# A nanobody against a HigA-family antidote protein

The binder covers a patch where the target's flexible N-terminal stretch runs beside its helices. The helices offer a greasy, partly aromatic surface, and the N-terminal stretch adds prolines and positively charged arginine. The target is the addiction module antidote protein of the HigA family from the Terrabacteria group, and the binder is a nanobody (VHH). Nothing here was measured in a laboratory: structures and binding effects alike are computational predictions.

Target sequence: MRVPTNRRPPHPGRILRKYFLDNLGIDQQQLANGIGVEYKRINSIVNERRDISEDTALRLAKYFGNTPGFWLNLQSVYNLYKAEQKVREELDKIRTFTVSSCTSEQIESDRITNIDKGDSSILANSPRDD

Starting binder sequence: QVQLVESGGGLVQAGGSLRLSCAASGFYFNLYDAHWYRQAPGKEREWVAAITVILNRTHYADSVKGRFTISRDNAKNTVYLQMNSLKPEDTAVYYCNVTDTILYDEPYSYWGQGTQVTVSS

Co-folded model of the target and the binder:
């Protein structure tokens, strides 16, 4: 079975409410206190009015014992769907770059090298800071 | 392209151990529940173990409880089945499965091609 890209994913706030708060018997105030944020932030996320930020993802991951990537990937799936719906007509106008339209490897190499040389020559002389 | 590739099967004597691996690619692995199933010749495929995306909870069929351990490594996009104290009745093709139970109203499943485990007496 394929994962269709045209299916509407849930907002991450619904996942938080259904599978974490409701399933674990945690109310929104308890969560807000537990991760050190205001109730309004949690309420807005759970009511699908606010995105999960990197800060919130880190706090949720620490509290629930999962990873920030879980929360951020949920948000990314939702955001990508919404963005595609808004820009579909413009995306249809974009032609995919092809190597066959630029068959001369030398011409591509010269253009890229000239653009990067102004800034990257300074970085190439710098020692690494690690 | 979603891919699941099982490995680690083989021939082992009763009482031995094997560790199965299932490497995943082409999707957000950390948003999916992972399962192991098995199918012996002439029998229906049966569920063996699961590890959920919600809080990494593990579940086992009664026939393998205490002998098998499921685990996952999200950084490597891999789920494992550690099989200890193997019995001849554990002989089967073992299949990796991932299931989306949280992103959409209808669950989607993806299956690997399987790896043979043979336990001799």
């Amino acid at each position: 079975m394929r994962v269709p890209t045209n299916r509407r994913p849930p907002h991450p706030g619904r996942i938080l409410r259904k599978y974490f708060l409701d399933n674990l018997g945690i109310d929104q105030q308890q969560l807000a206190n537990g991760i050190g944020v205001e109730y309004k932030r949690i309420n807005s996320i759970v009511n699908e009015r606010r995105d999960i930020s990197e800060d919130t993802a880190l706090r949720l991951a620490k509290y629930f014992g999962n990873t920030p990537g879980f929360w951020l990937n949920l948000q990314s799936v939702y955001n990508l769907y919404k963005a595609e719906q808004k820009v579909r007509e413009e995306l249809d106008k974009i032609r995919t770059f092809t190597v066959s339209s630029c068959t001369s490897e030398q011409i591509e190499s010269d253009r890229i090298t000239n653009i990067d040389k102004g800034d990257s020559s300074i970085l190439a002389n710098s020692p690494r800071d690690d | 392209q979603v891919q699941l590739v099982e490995s680690g099967g083989g021939l082992v004597q009763a009482g031995g151990s094997l560790r199965l691996s299932c490497a995943a690619s082409g999707f957000y692995f950390n948003l999916y529940d992972a399962h192991w199933y098995r199918q012996a010749p002439g029998k229906e495929r049966e569920w063996v173990a699961a590890i959920t995306v919600i809080l990494n909870r593990t579940h086992y069929a009664d026939s393998v409880k205490g002998r098998f351990t499921i685990s996952r490594d999200n950084a490597k996009n891999t789920v494992y089945l550690q099989m200890n104290s193997l019995k001849p009745e554990d002989t089967a093709v073992y299949y990796c499965n991932v299931t989306d139970t949280i992103l959409y109203d209808e669950p989607y499943s993806y299956w690997g091609q399987g790896t043979q485990v043979t336990v001799s007496s």

Residues are counted sequentially along each chain, not by an antibody numbering scheme. In the starting model, the binder's CDR1 placed Tyr28, Asn30 and Leu31 by the target's Phe70, Asn73, Leu74 and Val77. CDR2 set Val53, Ile54 and Leu55 against the target's Tyr19, Phe20, Leu24, Phe64 and Phe70. CDR3 reached Ile15 and Tyr19 through Thr101 and Ile102, and the N-terminal stretch through Tyr104, Tyr108 and Tyr110. Each mutant below was built on the working design of the moment.

## 1. Tyrosine 104 to aspartate, tyrosine 110 to phenylalanine

The variant with tyrosine 104 to aspartate and tyrosine 110 to phenylalanine, set against the working design, was predicted to be a far weaker binder of the target. Both residues sit in CDR3. Tyr104 had lain against the target's Arg7 and Pro9, and Tyr110 against its Met1. The mutant gave no trustworthy placement, so its new contacts cannot be read. Aspartate lacks the broad ring that covered Arg7 and Pro9, which may have contributed, but the two mutations were not separated. The working design stayed unchanged.

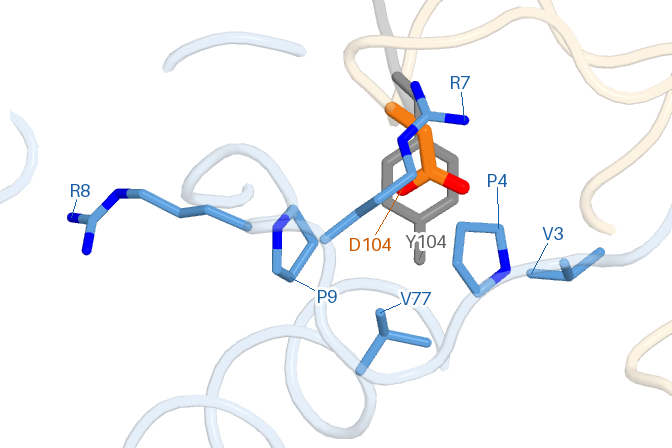
Tyrosine 104 to aspartate near the target's Pro4, Arg7, Arg8 and Pro9, with the old side chain gray, the new one orange, the target's residues blue, and the variant laid onto the earlier pose. In every panel, a dashed line is a polar contact in that particular model; the description keeps to bonds found in a majority of the models.

## 2. Valine 53 to tryptophan, serine 109 to phenylalanine

The binder with valine 53 to tryptophan and serine 109 to phenylalanine should bind the target far less avidly than the working design, by prediction. Val53, in CDR2, had packed against the target's Phe70; Ser109, in CDR3, had made no lasting contact. The model could not settle on a reliable pose for the mutant. Tryptophan is much larger than valine and may not have fitted beside Phe70, though the change at 109 could also have done harm. The mutant was set aside.

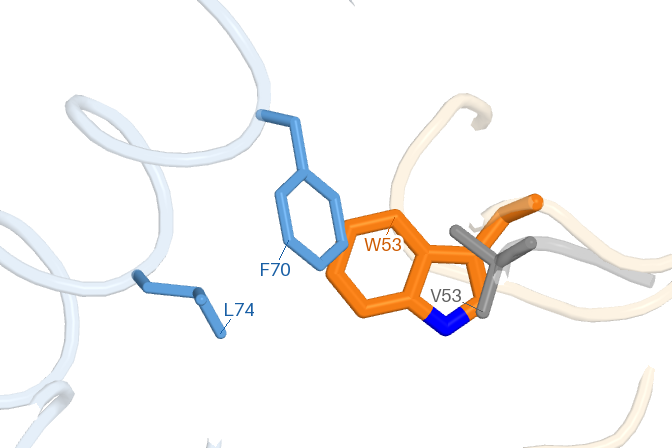
Valine 53 to tryptophan near the target's Phe70 and Leu74, with the variant laid onto the earlier pose.

## 3. Tyrosine 32 to proline, tyrosine 108 to serine

Computed tyrosine 32 to proline with tyrosine 108 to serine vs. the working design; outcome strongly negative for binding. Tyr32, in CDR1, had touched nothing steadily. Tyr108, in CDR3, had packed on the target's Pro4 and Arg7 and hydrogen-bonded to Arg7. No dependable interface was modelled afterwards. Serine is too small to replace the tyrosine ring, a plausible part of the loss, but proline 32 came with it and the blame cannot be divided. The working design was kept.

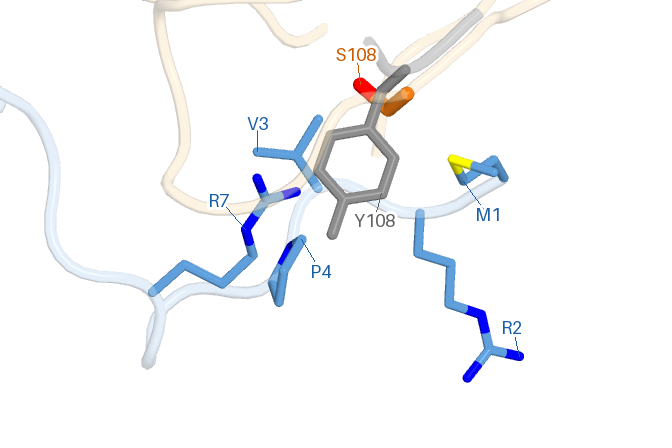
Tyrosine 108 to serine near the target's Met1, Arg2, Pro4 and Arg7, with the variant laid onto the earlier pose.

## 4. Isoleucine 54 to valine

With isoleucine 54 to valine, the binder was predicted to hold the target more firmly. This CDR2 residue packed on the target's Tyr19 and Phe20 both before and after, so its own contacts do not explain the gain. Elsewhere, two salt bridges appeared from CDR3: Asp100 to the target's Arg7, and Asp105 to its Arg14. These pairings of opposite charge may account for the improvement. The mutant became the working design, with Val54 carried forward.

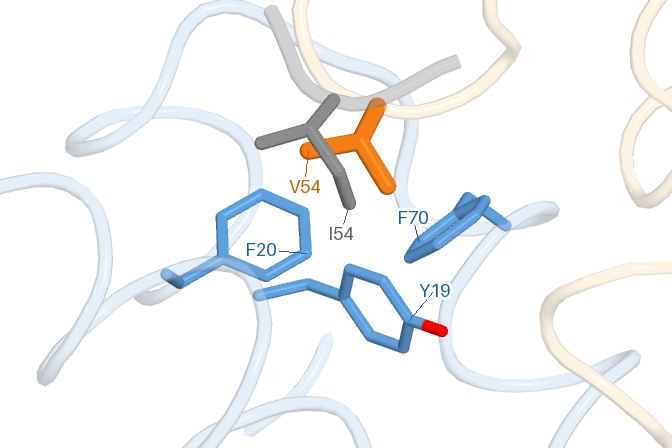
Isoleucine 54 to valine beside the target's Tyr19, Phe20 and Phe70.

## 5. Tyrosine 110 to tryptophan

Predicted affinity annotation (tyrosine 110 to tryptophan): decline from the working design. In CDR3, Tyr110 had only grazed the target's Arg7. Trp110 packed instead on the target's Asp116, and the whole pose moved. The salt bridge from the binder's Asp100 to Arg7 disappeared, as did Tyr108's packing on that same arginine. Losing the charge pair probably cost more than the new tryptophan contact returned. Tyr110 was retained for the time being.

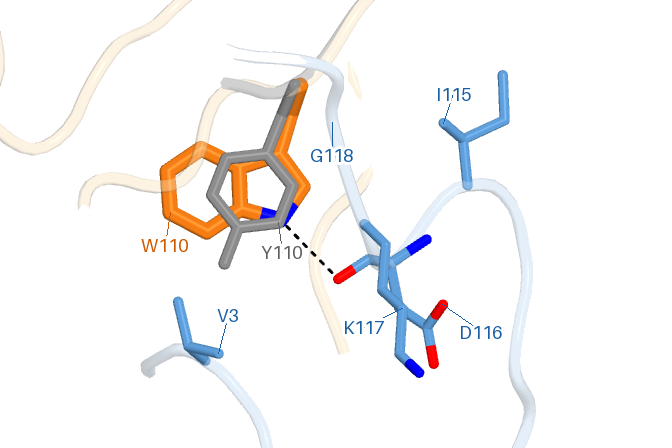
Tyrosine 110 to tryptophan near the target's Ile115, Asp116 and Lys117, with the old binder laid onto the new pose.

## 6. Glutamate 106 to aspartate

The glutamate 106 to aspartate variant, set against the working design, was predicted to be an equivalent binder of the target. In CDR3, residue 106 used its backbone, not its side chain, to hydrogen-bond to the target's Arg7, and that bond survived. The salt bridge between the binder's Asp105 and the target's Arg14 was lost, with no visible penalty. Both side chains are acidic, and aspartate is merely shorter, which fits the flat result. The mutation was not carried forward.

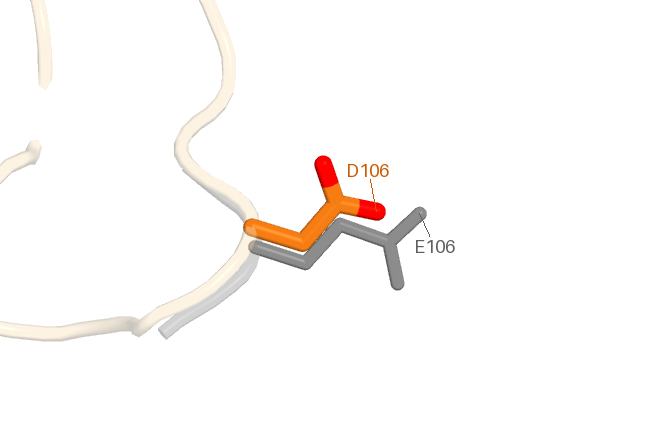
Glutamate 106 to aspartate, with no target residue close enough to be drawn.

## 7. Leucine 103 to methionine, tyrosine 108 to glutamate

The binder with leucine 103 to methionine and tyrosine 108 to glutamate should bind the target more avidly than the working design, by prediction. Both positions are in CDR3. Leu103 had brushed the target's Arg8, Pro9, Pro10 and Leu74; Met103 packed properly on Pro10. Tyr108 had packed on Arg7; Glu108 kept that packing and added a salt bridge. Pairing a negative side chain with a positive one is a reasonable source of gain, though the two mutations were made together. Both entered the working design.

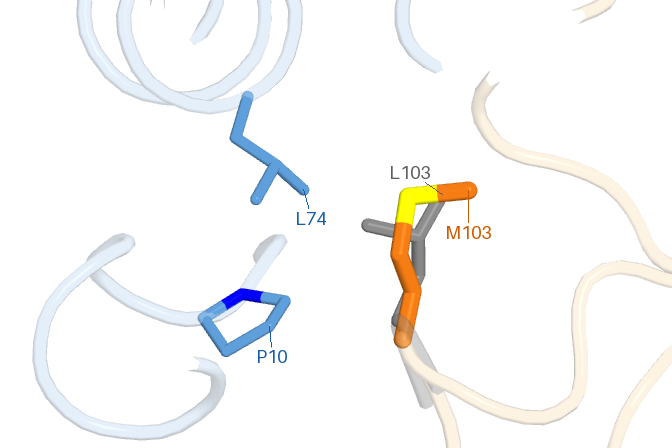
Leucine 103 to methionine beside the target's Pro10 and Leu74.

## 8. Valine 54 to leucine

Computed valine 54 to leucine vs. the working design; outcome negative for binding. Leu54 still packed on the target's Tyr19 and Phe20, but the pose shifted. The neighboring Leu55 no longer packed on the target's Leu24, and Asp100 lost its salt bridge to Arg7. Leucine is bulkier than valine and may have pushed CDR2 out of place; the larger isoleucine had also ranked below valine here. Val54 stayed.

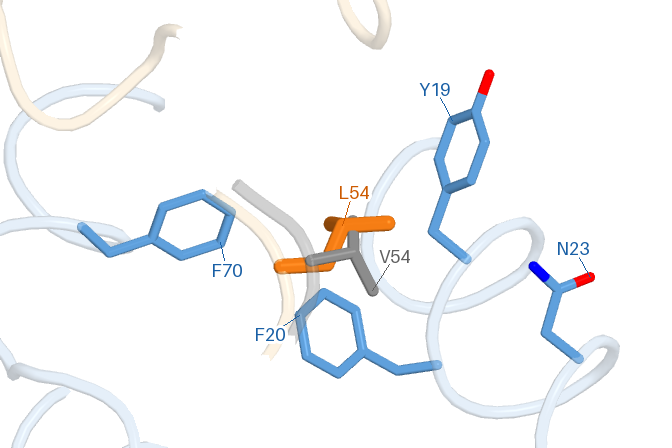
Valine 54 to leucine near the target's Tyr19, Phe20, Asn23 and Phe70.

## 9. Tyrosine 110 to tryptophan, on the newer background

With tyrosine 110 to tryptophan, the binder was now predicted to hold the target more firmly. The same mutation had ranked lower when CDR3 carried Leu103 and Tyr108; this time it joined Met103 and Glu108. Tyr110 had made no steady contact, and Trp110 only skimmed the target's Pro4 and Arg7. Such light contacts explain little of the gain. The larger aromatic surface may help, but evidently only in suitable surroundings. Trp110 joined the working design.

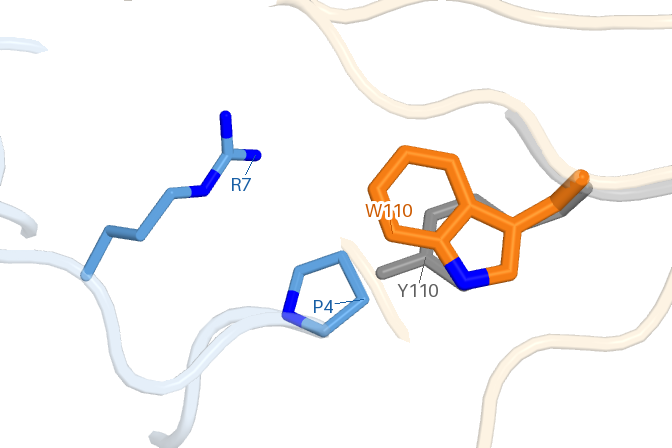
Tyrosine 110 to tryptophan beside the target's Pro4 and Arg7.

## 10. Leucine 31 to phenylalanine, tryptophan 110 to leucine

Predicted affinity annotation (leucine 31 to phenylalanine with tryptophan 110 to leucine): steep decline from the working design. In CDR1, Leu31 had packed on the target's Phe70, Asn73 and Leu74. In CDR3, Trp110 had touched Pro4 and Arg7 lightly. The mutant's pose was too uncertain to interpret. Phenylalanine is larger than leucine and may have crowded the helix surface, but the loss of tryptophan could equally matter. The working design did not change.

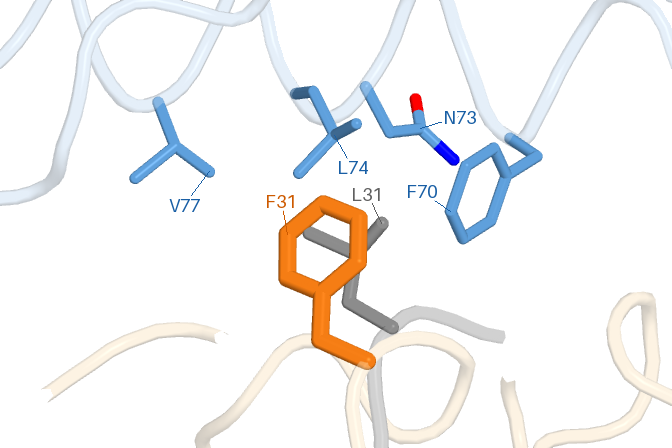
Leucine 31 to phenylalanine near the target's Phe70, Asn73, Leu74 and Val77.

## 11. Arginine 57 to valine, glutamate 108 to tyrosine

The variant with arginine 57 to valine and glutamate 108 to tyrosine, set against the working design, was predicted to be a far weaker binder of the target. Arg57, in CDR2, had barely met the target's Leu24, and Val57 met nothing steadily. Glu108 had hydrogen-bonded to Thr5 and both packed on and formed a salt bridge with Arg7; Tyr108 packed only on Thr5. The pose shifted, and the salt bridges from Asp100 to Arg7 and from Asp105 to Lys18 vanished. Uncharged tyrosine cannot replace glutamate's salt bridge, a likely contributor, although arginine 57 changed as well. Glu108 and Arg57 remained.

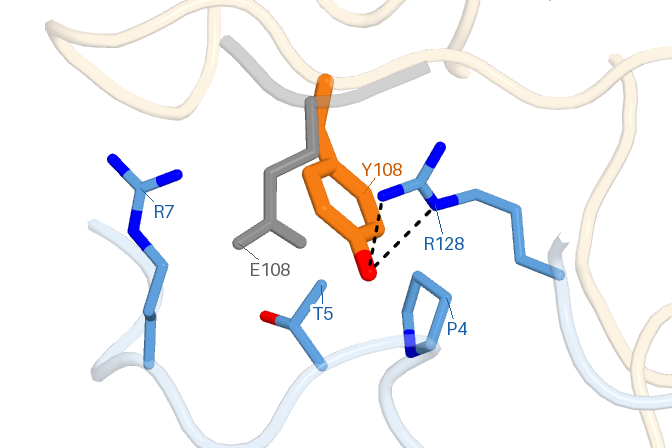
Glutamate 108 to tyrosine near the target's Pro4, Thr5, Arg7 and Arg128.

## 12. Tyrosine 28 to phenylalanine, valine 53 to leucine

The binder with tyrosine 28 to phenylalanine and valine 53 to leucine should bind the target far less avidly than the working design, by prediction. In CDR1, Tyr28 had packed on the target's Met1, Asn73, Ser76 and Val77 and hydrogen-bonded to Ser76. Phe28 kept most of the packing but, lacking the hydroxyl, lost the hydrogen bond. In CDR2, residue 53 packed on Phe70 before and after. The pose shifted, costing Tyr104's hydrogen bond to the backbone of Arg7 and Asp105's salt bridge to Lys18. The missing hydroxyl may matter, but leucine 53 was not tested apart. Neither mutation was kept.

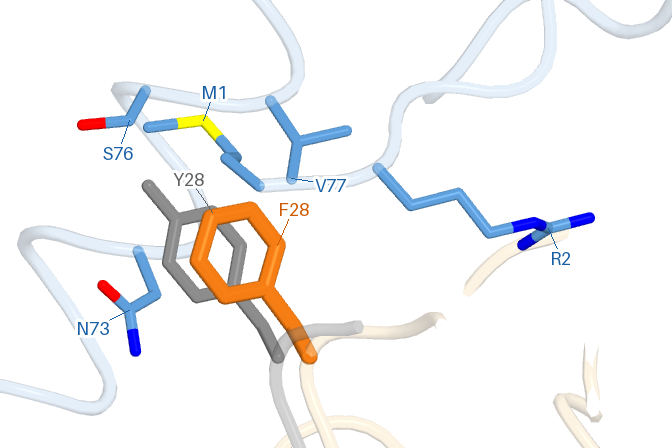
Tyrosine 28 to phenylalanine near the target's Met1, Asn73, Ser76 and Val77.

## 13. Tyrosine 28 to serine, proline 107 to glutamate

Computed tyrosine 28 to serine with proline 107 to glutamate vs. the working design; outcome strongly negative for binding. Ser28 only grazed the target's Met1, Arg2 and Asn73, and the hydrogen bond to Ser76 was gone. In CDR3, Pro107 had lightly touched Arg7, while Glu107 had no steady partner. The pose shifted, and Asp100, Glu106 and Glu108 all lost contacts with Arg7. Serine's small side chain cannot cover what tyrosine covered, which probably hurt, though the change at 107 clouds the case. The working design stood.

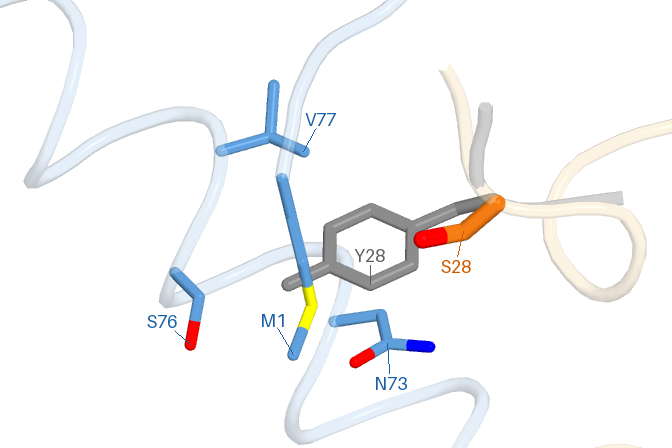
Tyrosine 28 to serine near the target's Met1, Asn73, Ser76 and Val77.

## 14. Methionine 103 to leucine

With methionine 103 to leucine, the binder was predicted to hold the target less firmly. Met103 had packed on the target's Pro10; Leu103 merely brushed Pro9, Pro10 and Leu74. As the pose moved, Glu108 and Trp110 gained contacts with Arg2, but Tyr104 lost its hydrogen bond to the backbone of Arg7, and Asp105 its salt bridge to Lys18. Both side chains are hydrophobic, so shape is the likelier difference: methionine's is longer and unbranched. This single mutation supports methionine on this background, and Met103 stayed.

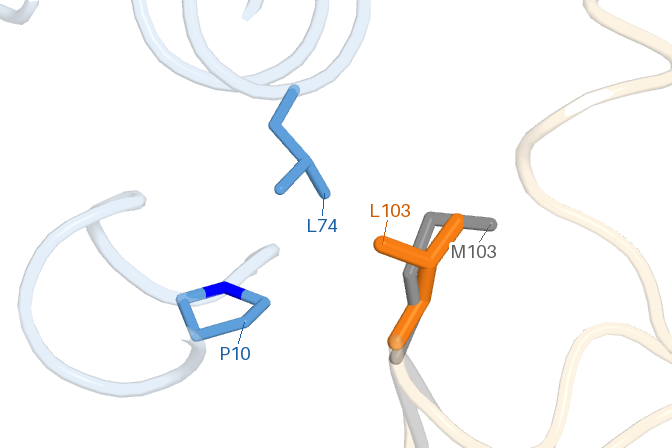
Methionine 103 to leucine beside the target's Pro10 and Leu74, with the old binder laid onto the new pose.

## 15. Aspartate 100 to asparagine, threonine 101 to valine

Predicted affinity annotation (aspartate 100 to asparagine with threonine 101 to valine): steep decline from the working design. At the start of CDR3, Asp100 had formed a salt bridge with the target's Arg7, and Thr101 a hydrogen bond to Tyr19 through its backbone. Asn100 found no steady partner, and Val101 only brushed Tyr19. The pose shifted, and Tyr28 lost its contacts with Ser76. Neutral asparagine cannot form the salt bridge, a probable part of the loss, but the mutations were not separated. Both original residues were kept.

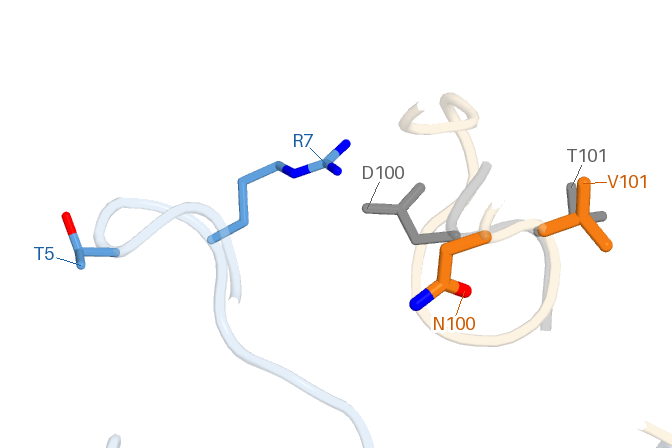
Threonine 101 to valine and aspartate 100 to asparagine near the target's Thr5 and Arg7.

## 16. Leucine 55 to phenylalanine, glutamate 106 to aspartate

The variant with leucine 55 to phenylalanine and glutamate 106 to aspartate, set against the working design, was predicted to be a stronger binder of the target. In CDR2, Leu55 had packed on the target's Leu24; Phe55 packed on both Phe20 and Leu24. Asp106 kept the backbone hydrogen bond to Arg7. The pose shifted, and Tyr104 gained a hydrogen bond to the backbone of Arg8. Phenylalanine's wider hydrophobic surface is a sensible explanation, especially as the change at 106 had been neutral alone on an earlier background, but the pair was not split here. Both mutations were carried forward.

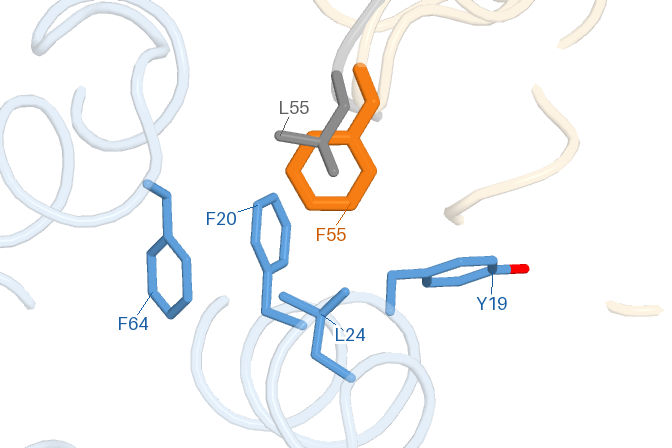
Leucine 55 to phenylalanine near the target's Tyr19, Phe20, Leu24 and Phe64.

## The final design

This last mutant was the overall best, predicted to bind far better than the starting design. It carries Val54, Phe55, Met103, Asp106, Glu108 and Trp110.

Final binder sequence: QVQLVESGGGLVQAGGSLRLSCAASGFYFNLYDAHWYRQAPGKEREWVAAITVVFNRTHYADSVKGRFTISRDNAKNTVYLQMNSLKPEDTAVYYCNVTDTIMYDDPESWWGQGTQVTVSS

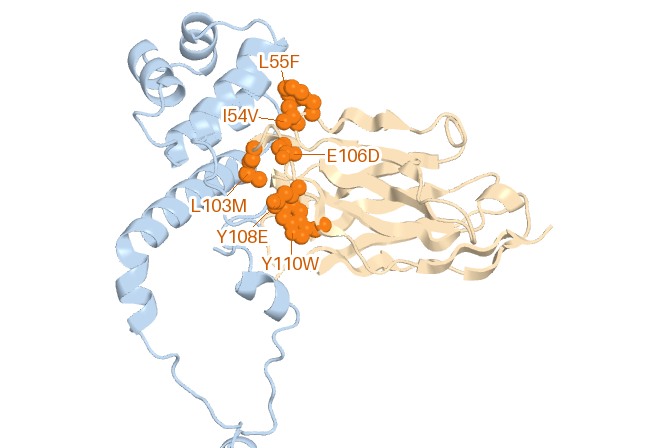
The whole final complex, with the target pale blue, the binder pale orange, and the side chains that differ from the start shown as orange spheres.

## What this target wants from a binder

The predictions favor a hydrophobic CDR1 and CDR2 face against the target's helices. Position 28 suits tyrosine, which packs by Asn73 and Val77 and hydrogen-bonds to Ser76; phenylalanine and serine both accompanied large losses. Leu31 and Val53 sit against Phe70, and larger replacements there fared badly, always alongside another mutation. At 54, compact valine ranked above both isoleucine and leucine, each tested singly. At 55, phenylalanine looks promising against Phe20 and Leu24.

CDR3 should meet the basic N-terminal stretch with acidic side chains. Asp100 pairs with Arg7, and Glu108 packs on Arg7 and hydrogen-bonds to Thr5, though neither position was tested alone. Position 106 contributes through its backbone and tolerates either acid. Met103 suits Pro10 better than leucine does. Tyr104 covers Arg7 and Pro9 and is best left aromatic, on the evidence of one paired mutation. Tryptophan at 110 depends on its surroundings: it was favored only once Met103 and Glu108 were in place.

The changes to avoid are those that strip charge facing Arg7, shrink the aromatic residues at 28 and 104, or add bulk at 54. Many of the poorer mutants also shifted the pose, so a new side chain should be judged by the neighboring contacts it preserves as well as by its own.